# Editing a minibinder against rat CD2

Our target is CD2 from the rat, Rattus norvegicus.

Target sequence: RDSGTVWGALGHGINLNIPNFQMTDDIDEVRWERGSTLVAEFKRKMKPFLKSGAFEILANGDLKIKNLTRDDSGTYNVTVYSTNGTRILDKALDLRILE

Starting binder, 83 residues: SEEEEKEKKRLRAYLAIRNLSKLYEKMEKEGMLKYKKEFEKVMKALEGINDEDFDAEGAEKKANELYEKMKKDFEEFLKKKGQ

Predicted starting complex, target first:
């Protein structure tokens, strides 16, 4: 599982980009988790799940955090599944907050 | 906390509806459309999932009840089809 560090500014928004990924019609799920907690999920033919109004999942599958707080720092995992059930991608991003 | 319990209930409802949707897709592919209107009602409820007054427990219960009913009928349908 690859990991990378992303730096965001306190009180600003940030997009967590899925590395080496393009959204296509073959994609069934894009799942963003922090630890064991589901933060956001795109699922074909369903309204996206968002843990709270602080998050948005973008059309390309990226996770947007609208207004960063200190509690937003940590490891975010993204998992992508195709319509045939295959796990296409499983990546981690380590979000750190500049004050 | 109360907010954490509210989020857990919302997540459970979402997951129940997701599971129901996967079953309905299998039924639709096999040509079994008996439950279309009931399924659409449950999917309509999901549109309110982020609303302050969303009835997460009610939505989860309805999704689970429909799932079990659909699963039973689908299994019988496949037996008749020669699966």
């Amino acid at each position: 599982r690859d990991s990378g560090t992303v730096w965001g500014a306190l009180g600003h928004g940030i997009n967590l980009n899925i590395p080496n990924f393009q959204m296509t019609d073959d994609i069934d799920e894009v799942r963003w988790e922090r630890g064991s907690t589901l933060v956001a999920e795109f699922k074909r033919k369903m309204k996206p799940f968002l843990k709270s109004g602080a998050f948005e999942i973008l059309a390309n599958g990226d996770l947007k955090i609208k207004n960063l707080t200190r509690d937003d720092s940590g490891t975010y995992n993204v998992t992508v599944y195709s319509t045939n059930g295959t796990r296409i991608l499983d990546k981690a991003l380590d979000l750190r907050i500049l004050e | 906390s109360e907010e954490e319990e509210k989020e857990k209930k919302r997540l459970r409802a979402y997951l129940a509806i997701r599971n129901l949707s996967k079953l309905y897709e299998k039924m639709e592919k096999e040509g079994m459309l008996k439950y279309k209107k009931e399924f659409e009602k449950v999917m309509k409820a999901l549109e309110g999932i982020n609303d302050e007054d969303f009835d997460a427990e009610g939505a989860e219960k309805k999704a689970n009840e429909l799932y079990e009913k659909m699963k039973k009928d689908f299994e019988e349908f496949l037996k008749k089809k020669g699966q």

Every structure and binding outcome here is a computational prediction, and none has been measured.

## 1. Position 21

We begin with S to F at position 21, in the binder's first helix, where serine only grazes the target's M46. The result is a predicted gain, and this mutant becomes the running best. F21 lies against the target's K43, K45 and M46, while the binder's K22 and E25 also reach K43, the latter through a salt bridge. The ring probably covers greasy stretches of side chain that serine cannot reach.

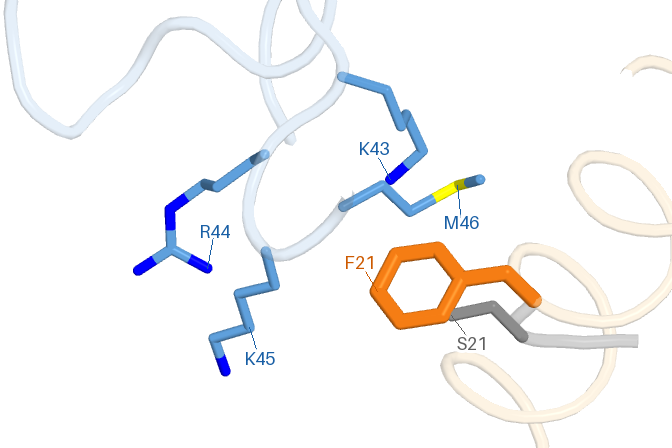
S to F at position 21 beside target K43, R44, K45 and M46, with the old side chain gray, the new one orange and target residues blue. Each close-up shows one of several predicted models, with close polar atoms joined by dashes; only those that persist from model to model count as bonds in the text.

## 2. Position 43

Now take M to Y at position 43, in the second helix. This methionine rests on the target's M46. We get a predicted loss, and the mutant cannot be placed reliably. A rigid ring may fit poorly where a flexible chain could adapt.

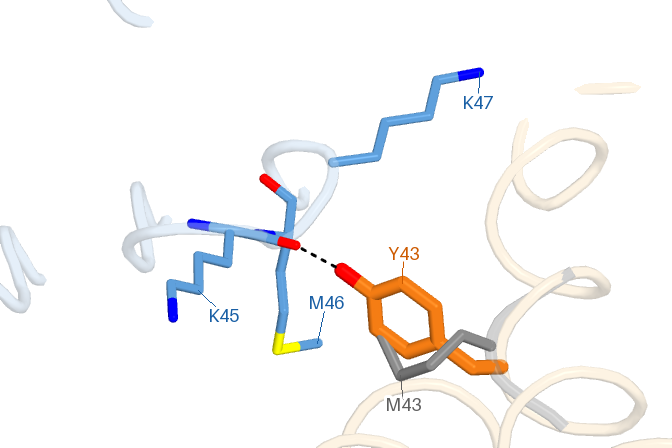
M to Y at position 43, with target K45, M46 and K47.

## 3. Position 11

Back in the first helix, consider L to Y at position 11. Leucine sits against the target's L38 and F49. The predicted loss is large, and no dependable binding arrangement emerges. Tyrosine's bulk and hydroxyl may both be awkward in this hydrophobic patch.

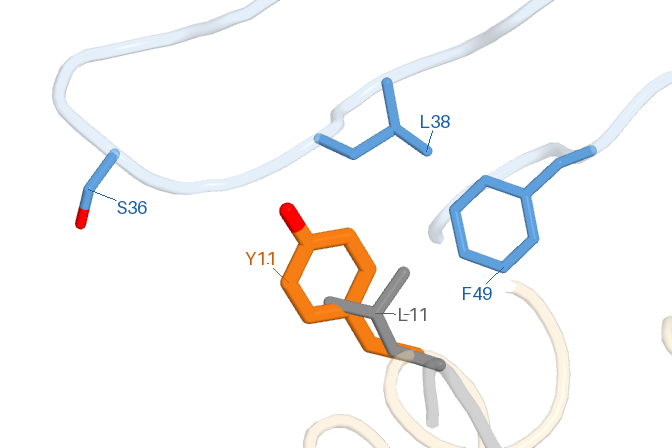
L to Y at position 11, with target S36, L38 and F49.

## 4. Position 11

What about L to Q at position 11, replacing the same leucine against target L38 and F49? This brings a predicted loss, with the docking uncertain. Glutamine is near leucine in size but polar, so the two substitutions suggest that the patch prefers something both compact and nonpolar.

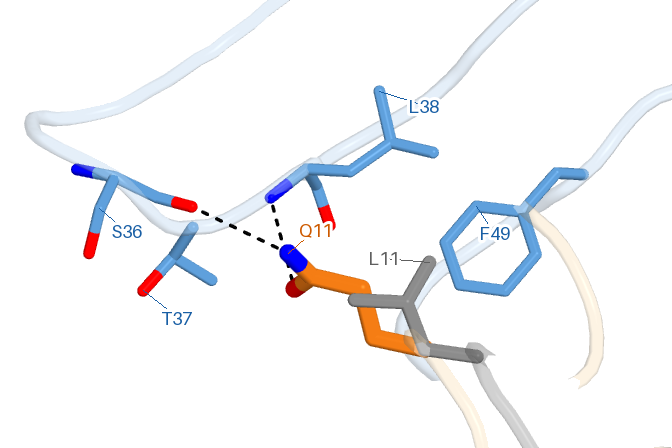
L to Q at position 11, with target S36, T37, L38 and F49.

## 5. Positions 18 and 43

Here we combine R to M at position 18 with M to V at position 43. R18, in the first helix, forms a salt bridge with the target's E41, touches its M46 and lies near its similarly charged R31. The binder's M43 also touches M46. A large predicted loss follows, with no trustworthy complex. Losing the charge pair or shortening the methionine could each hurt, and we cannot separate them.

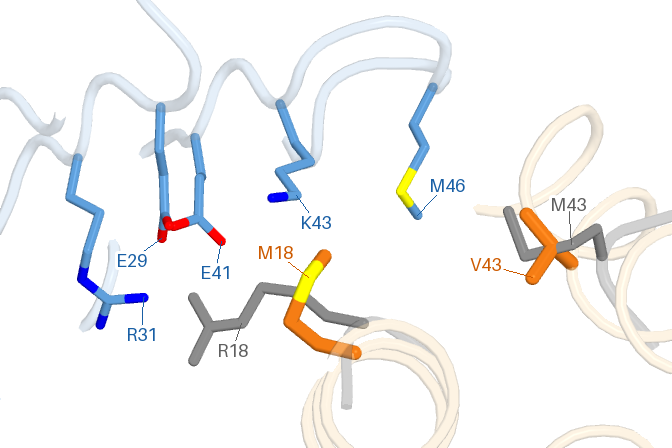
R to M at position 18 and M to V at position 43, with target E29, R31, E41, K43 and M46.

## 6. Positions 21 and 73

This mutant pairs F to V at position 21 with D to E at position 73. F21 covers the target's K43, K45 and M46, while D73, in the third helix, has no lasting target contact. The pair gives a predicted loss and an unresolved placement. Valine may be too short to replace the ring, though neither edit is tested alone.

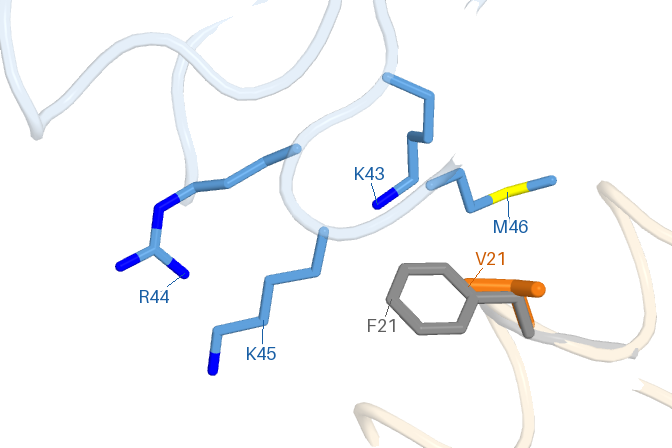
F to V at position 21, overlaid on the earlier design's pose, with target K43, R44, K45 and M46.

## 7. Position 22

Next comes K to M at position 22, in the first helix. Lysine pairs with the target's E29, leans on its K43 and sits near its positive R31. Predicted binding is essentially unchanged, so we keep the running best. M22 holds no steady contact, and the binder's E25 loses its bridge to target K43, but the binder's R18 picks up E29. That exchange may offset what is lost.

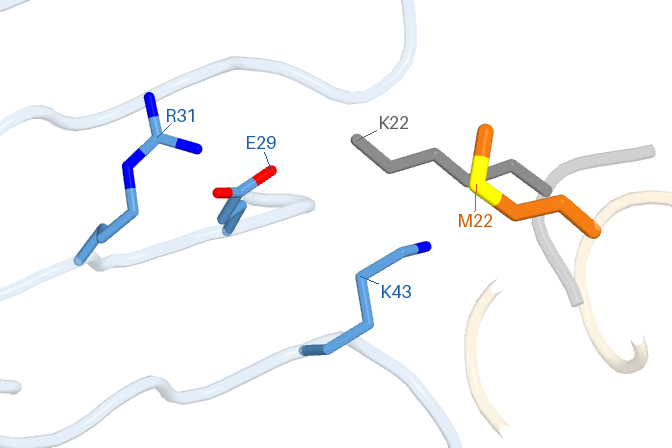
K to M at position 22, with target E29, R31 and K43.

## 8. Position 47

In the second helix we try E to Q at position 47. Glutamate makes a backbone hydrogen bond to the target's K47. The outcome is a predicted loss, and the binder's position becomes uncertain. That bond alone does not explain it, but a negative charge may help beside this lysine-rich target loop.

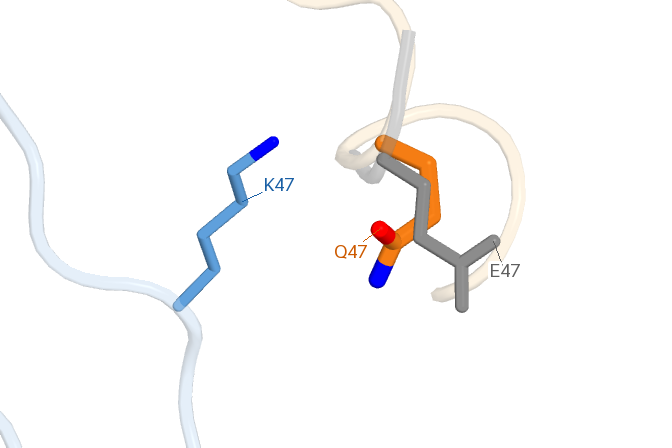
E to Q at position 47, with target K47.

## 9. Position 14

Consider Y to I at position 14, in the first helix. Tyrosine nestles among the target's L38, E41, M46 and F49, and hydrogen-bonds to E41. Here we see a large predicted loss, without a credible docking. Isoleucine is still hydrophobic, so what is missing is probably the ring's breadth, its hydroxyl, or both.

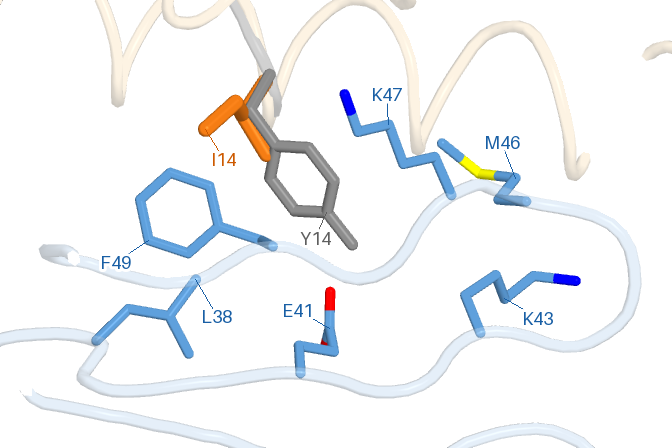
Y to I at position 14, overlaid on the earlier design's pose, with target L38, E41, K43, M46, K47 and F49.

## 10. Position 46

We turn to L to Y at position 46, in the second helix, where leucine only brushes the target's M46 and K47. This yields a large predicted gain, and the mutant becomes the running best. Y46 presses against both residues and hydrogen-bonds to the backbone of target K47. Tyrosine seems to suit this loop because it offers a broad surface and a polar partner for the main chain.

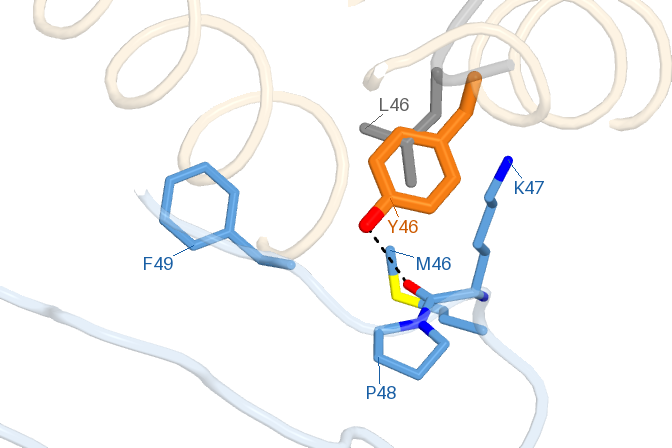
L to Y at position 46, with target M46, K47, P48 and F49.

## 11. Positions 22 and 35

Now we combine K to R at position 22 with Y to D at position 35. K22 bridges to the target's E29, near its R31 and against its K43. Y35, in a binder loop, has no regular target contact. Together they produce a predicted gain, and both pass into the running best. R22 keeps the E29 bridge and remains near R31 but no longer rests on K43, while D35 stays clear of the target. Arginine's geometry or the added negative charge might help, but the contacts do not settle which edit matters.

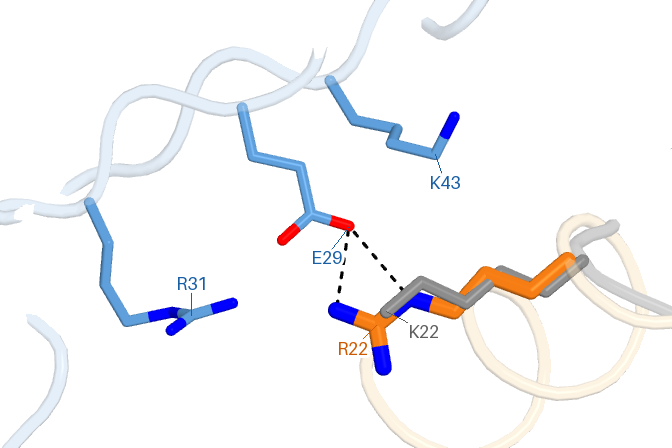
K to R at position 22, with target E29, R31 and K43.

## 12. Position 49

Take I to M at position 49, a binder loop residue that just skims the target's F49. The mutant shows a predicted loss, although methionine lies more fully against that ring. The contacts therefore do not explain the result. Perhaps the more flexible side chain supports the loop less well.

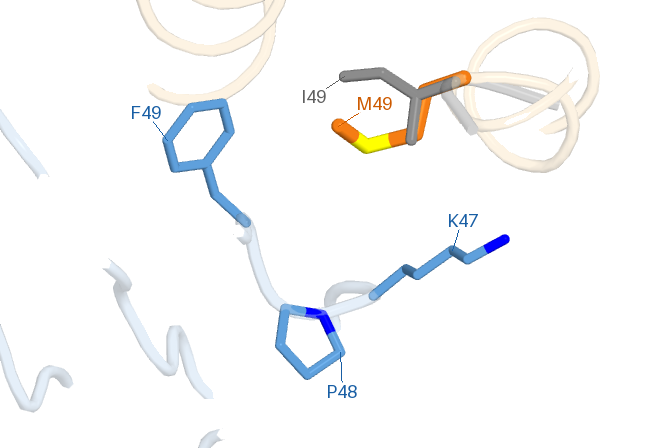
I to M at position 49, with target K47, P48 and F49.

## 13. Position 45

Next is A to P at position 45, in the second helix, where alanine has no persistent target contact. There is neither a clear predicted gain nor a loss, and the running best stands. Proline does not engage the target either. It often disrupts helices, but the model appears to tolerate it here.

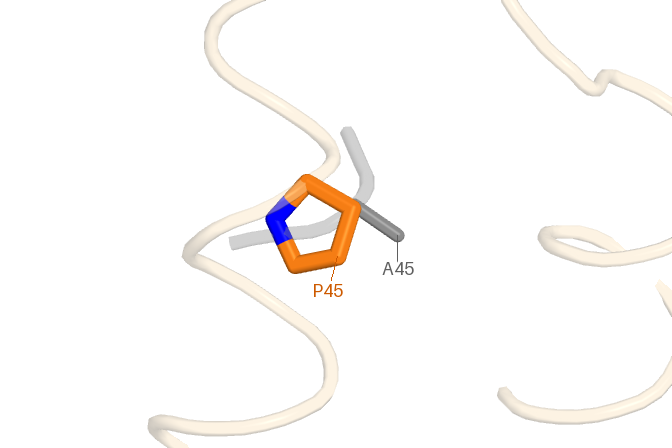
A to P at position 45, with no target residue near enough to draw.

## 14. Positions 12 and 45

This mutant joins R to K at position 12, in the first helix, with A to P at position 45. Neither original residue holds a target contact. The prediction stays about level, and neither edit is kept. The replacements also stay off the interface, and lysine preserves the charge, which probably explains the indifference.

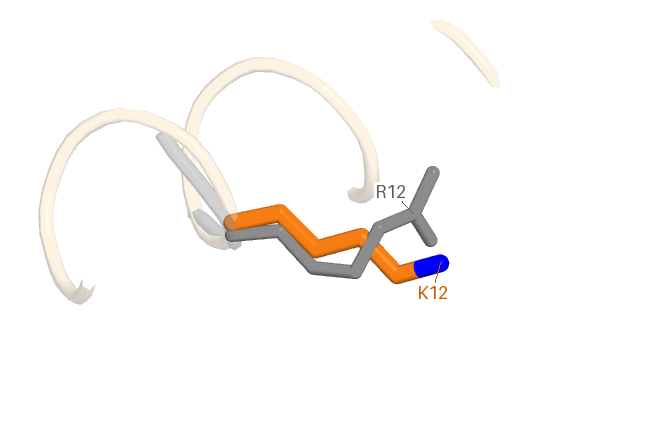
R to K at position 12, with no target residue near enough to draw.

## 15. Positions 7 and 21

In the first helix we pair E to N at position 7 with F to Y at position 21. E7 forms a salt bridge with the target's K51, and F21 lies over its K43, K45 and M46. The combination comes out as a predicted loss. Y21 keeps the ring's contacts, whereas N7 only grazes target K51 and S52. The missing salt bridge is a plausible cause, though the added hydroxyl could also contribute.

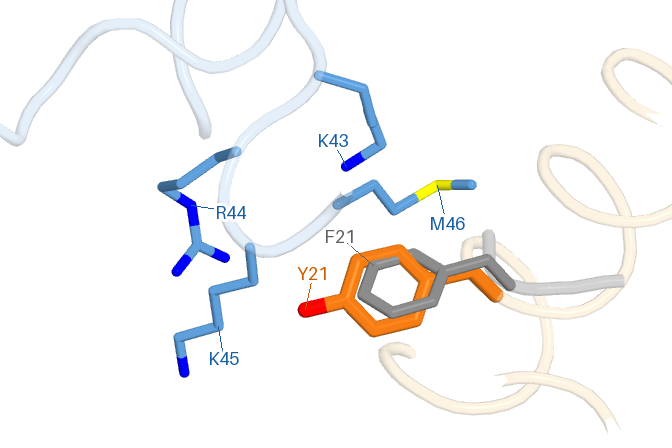
F to Y at position 21, with target K43, R44, K45 and M46.

## 16. Positions 10 and 14

Here the edits are R to Q at position 10 and Y to S at position 14, both in the first helix. R10 hydrogen-bonds to the backbone of target L50 and K51. Y14 contacts target L38, M46 and F49 and bonds to E41. The predicted loss is large, and no convincing complex forms. Removing the tyrosine might be enough, given the isoleucine result, so the cost of losing R10 remains unknown.

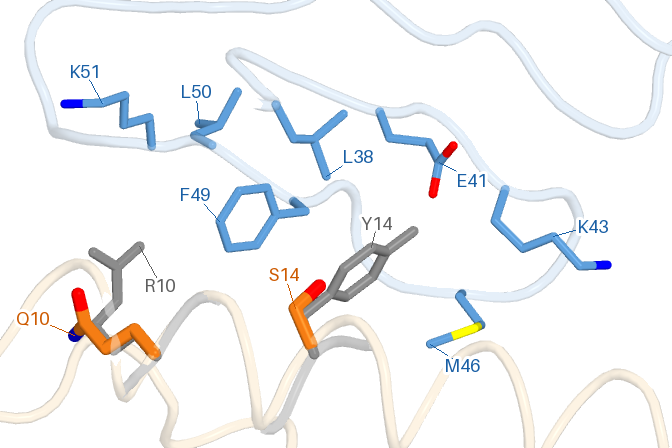
R to Q at position 10 and Y to S at position 14, overlaid on the earlier design's pose, with target L38, E41, K43, M46, F49, L50 and K51.

## What this target wants

The overall best is mutant 11, which carries S to F at position 21, K to R at position 22, Y to D at position 35 and L to Y at position 46. It has a confidently modelled interface and a large predicted gain over the start.

Final sequence: SEEEEKEKKRLRAYLAIRNLFRLYEKMEKEGMLKDKKEFEKVMKAYEGINDEDFDAEGAEKKANELYEKMKKDFEEFLKKKGQ

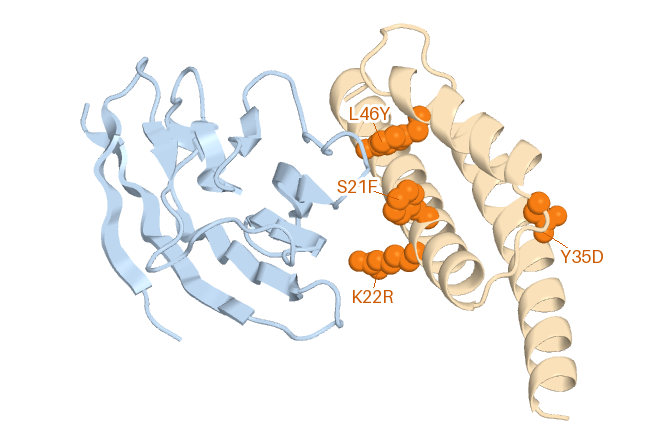
The final complex, with the target pale blue, the binder pale orange and side chains that differ from the start as orange spheres.

The predictions favor surrounding the target's M46 with the binder's Y14, F21, Y46 and flexible M43, and setting a compact, nonpolar L11 against target L38 and F49. Tyrosine appears to suit positions 14 and 46, where packing comes with a hydrogen bond to target E41 or the K47 backbone.

Around this core, the favored design pairs binder E7 with target K51, R18 with E41, R22 with E29 and E25 with K43, while the binder's R10 bonds to the backbone of target L50 and K51. These individual contributions are less certain, and position 22 can lose its charge with little predicted effect.

The predictions argue against removing the rings at binder positions 14 and 21, putting tyrosine or glutamine at 11, tyrosine at 43 or methionine at 49, and neutralizing E47. They favor added bulk only in particular places, chiefly where an aromatic ring can reach the target's K43 to K47 stretch from positions 21 and 46.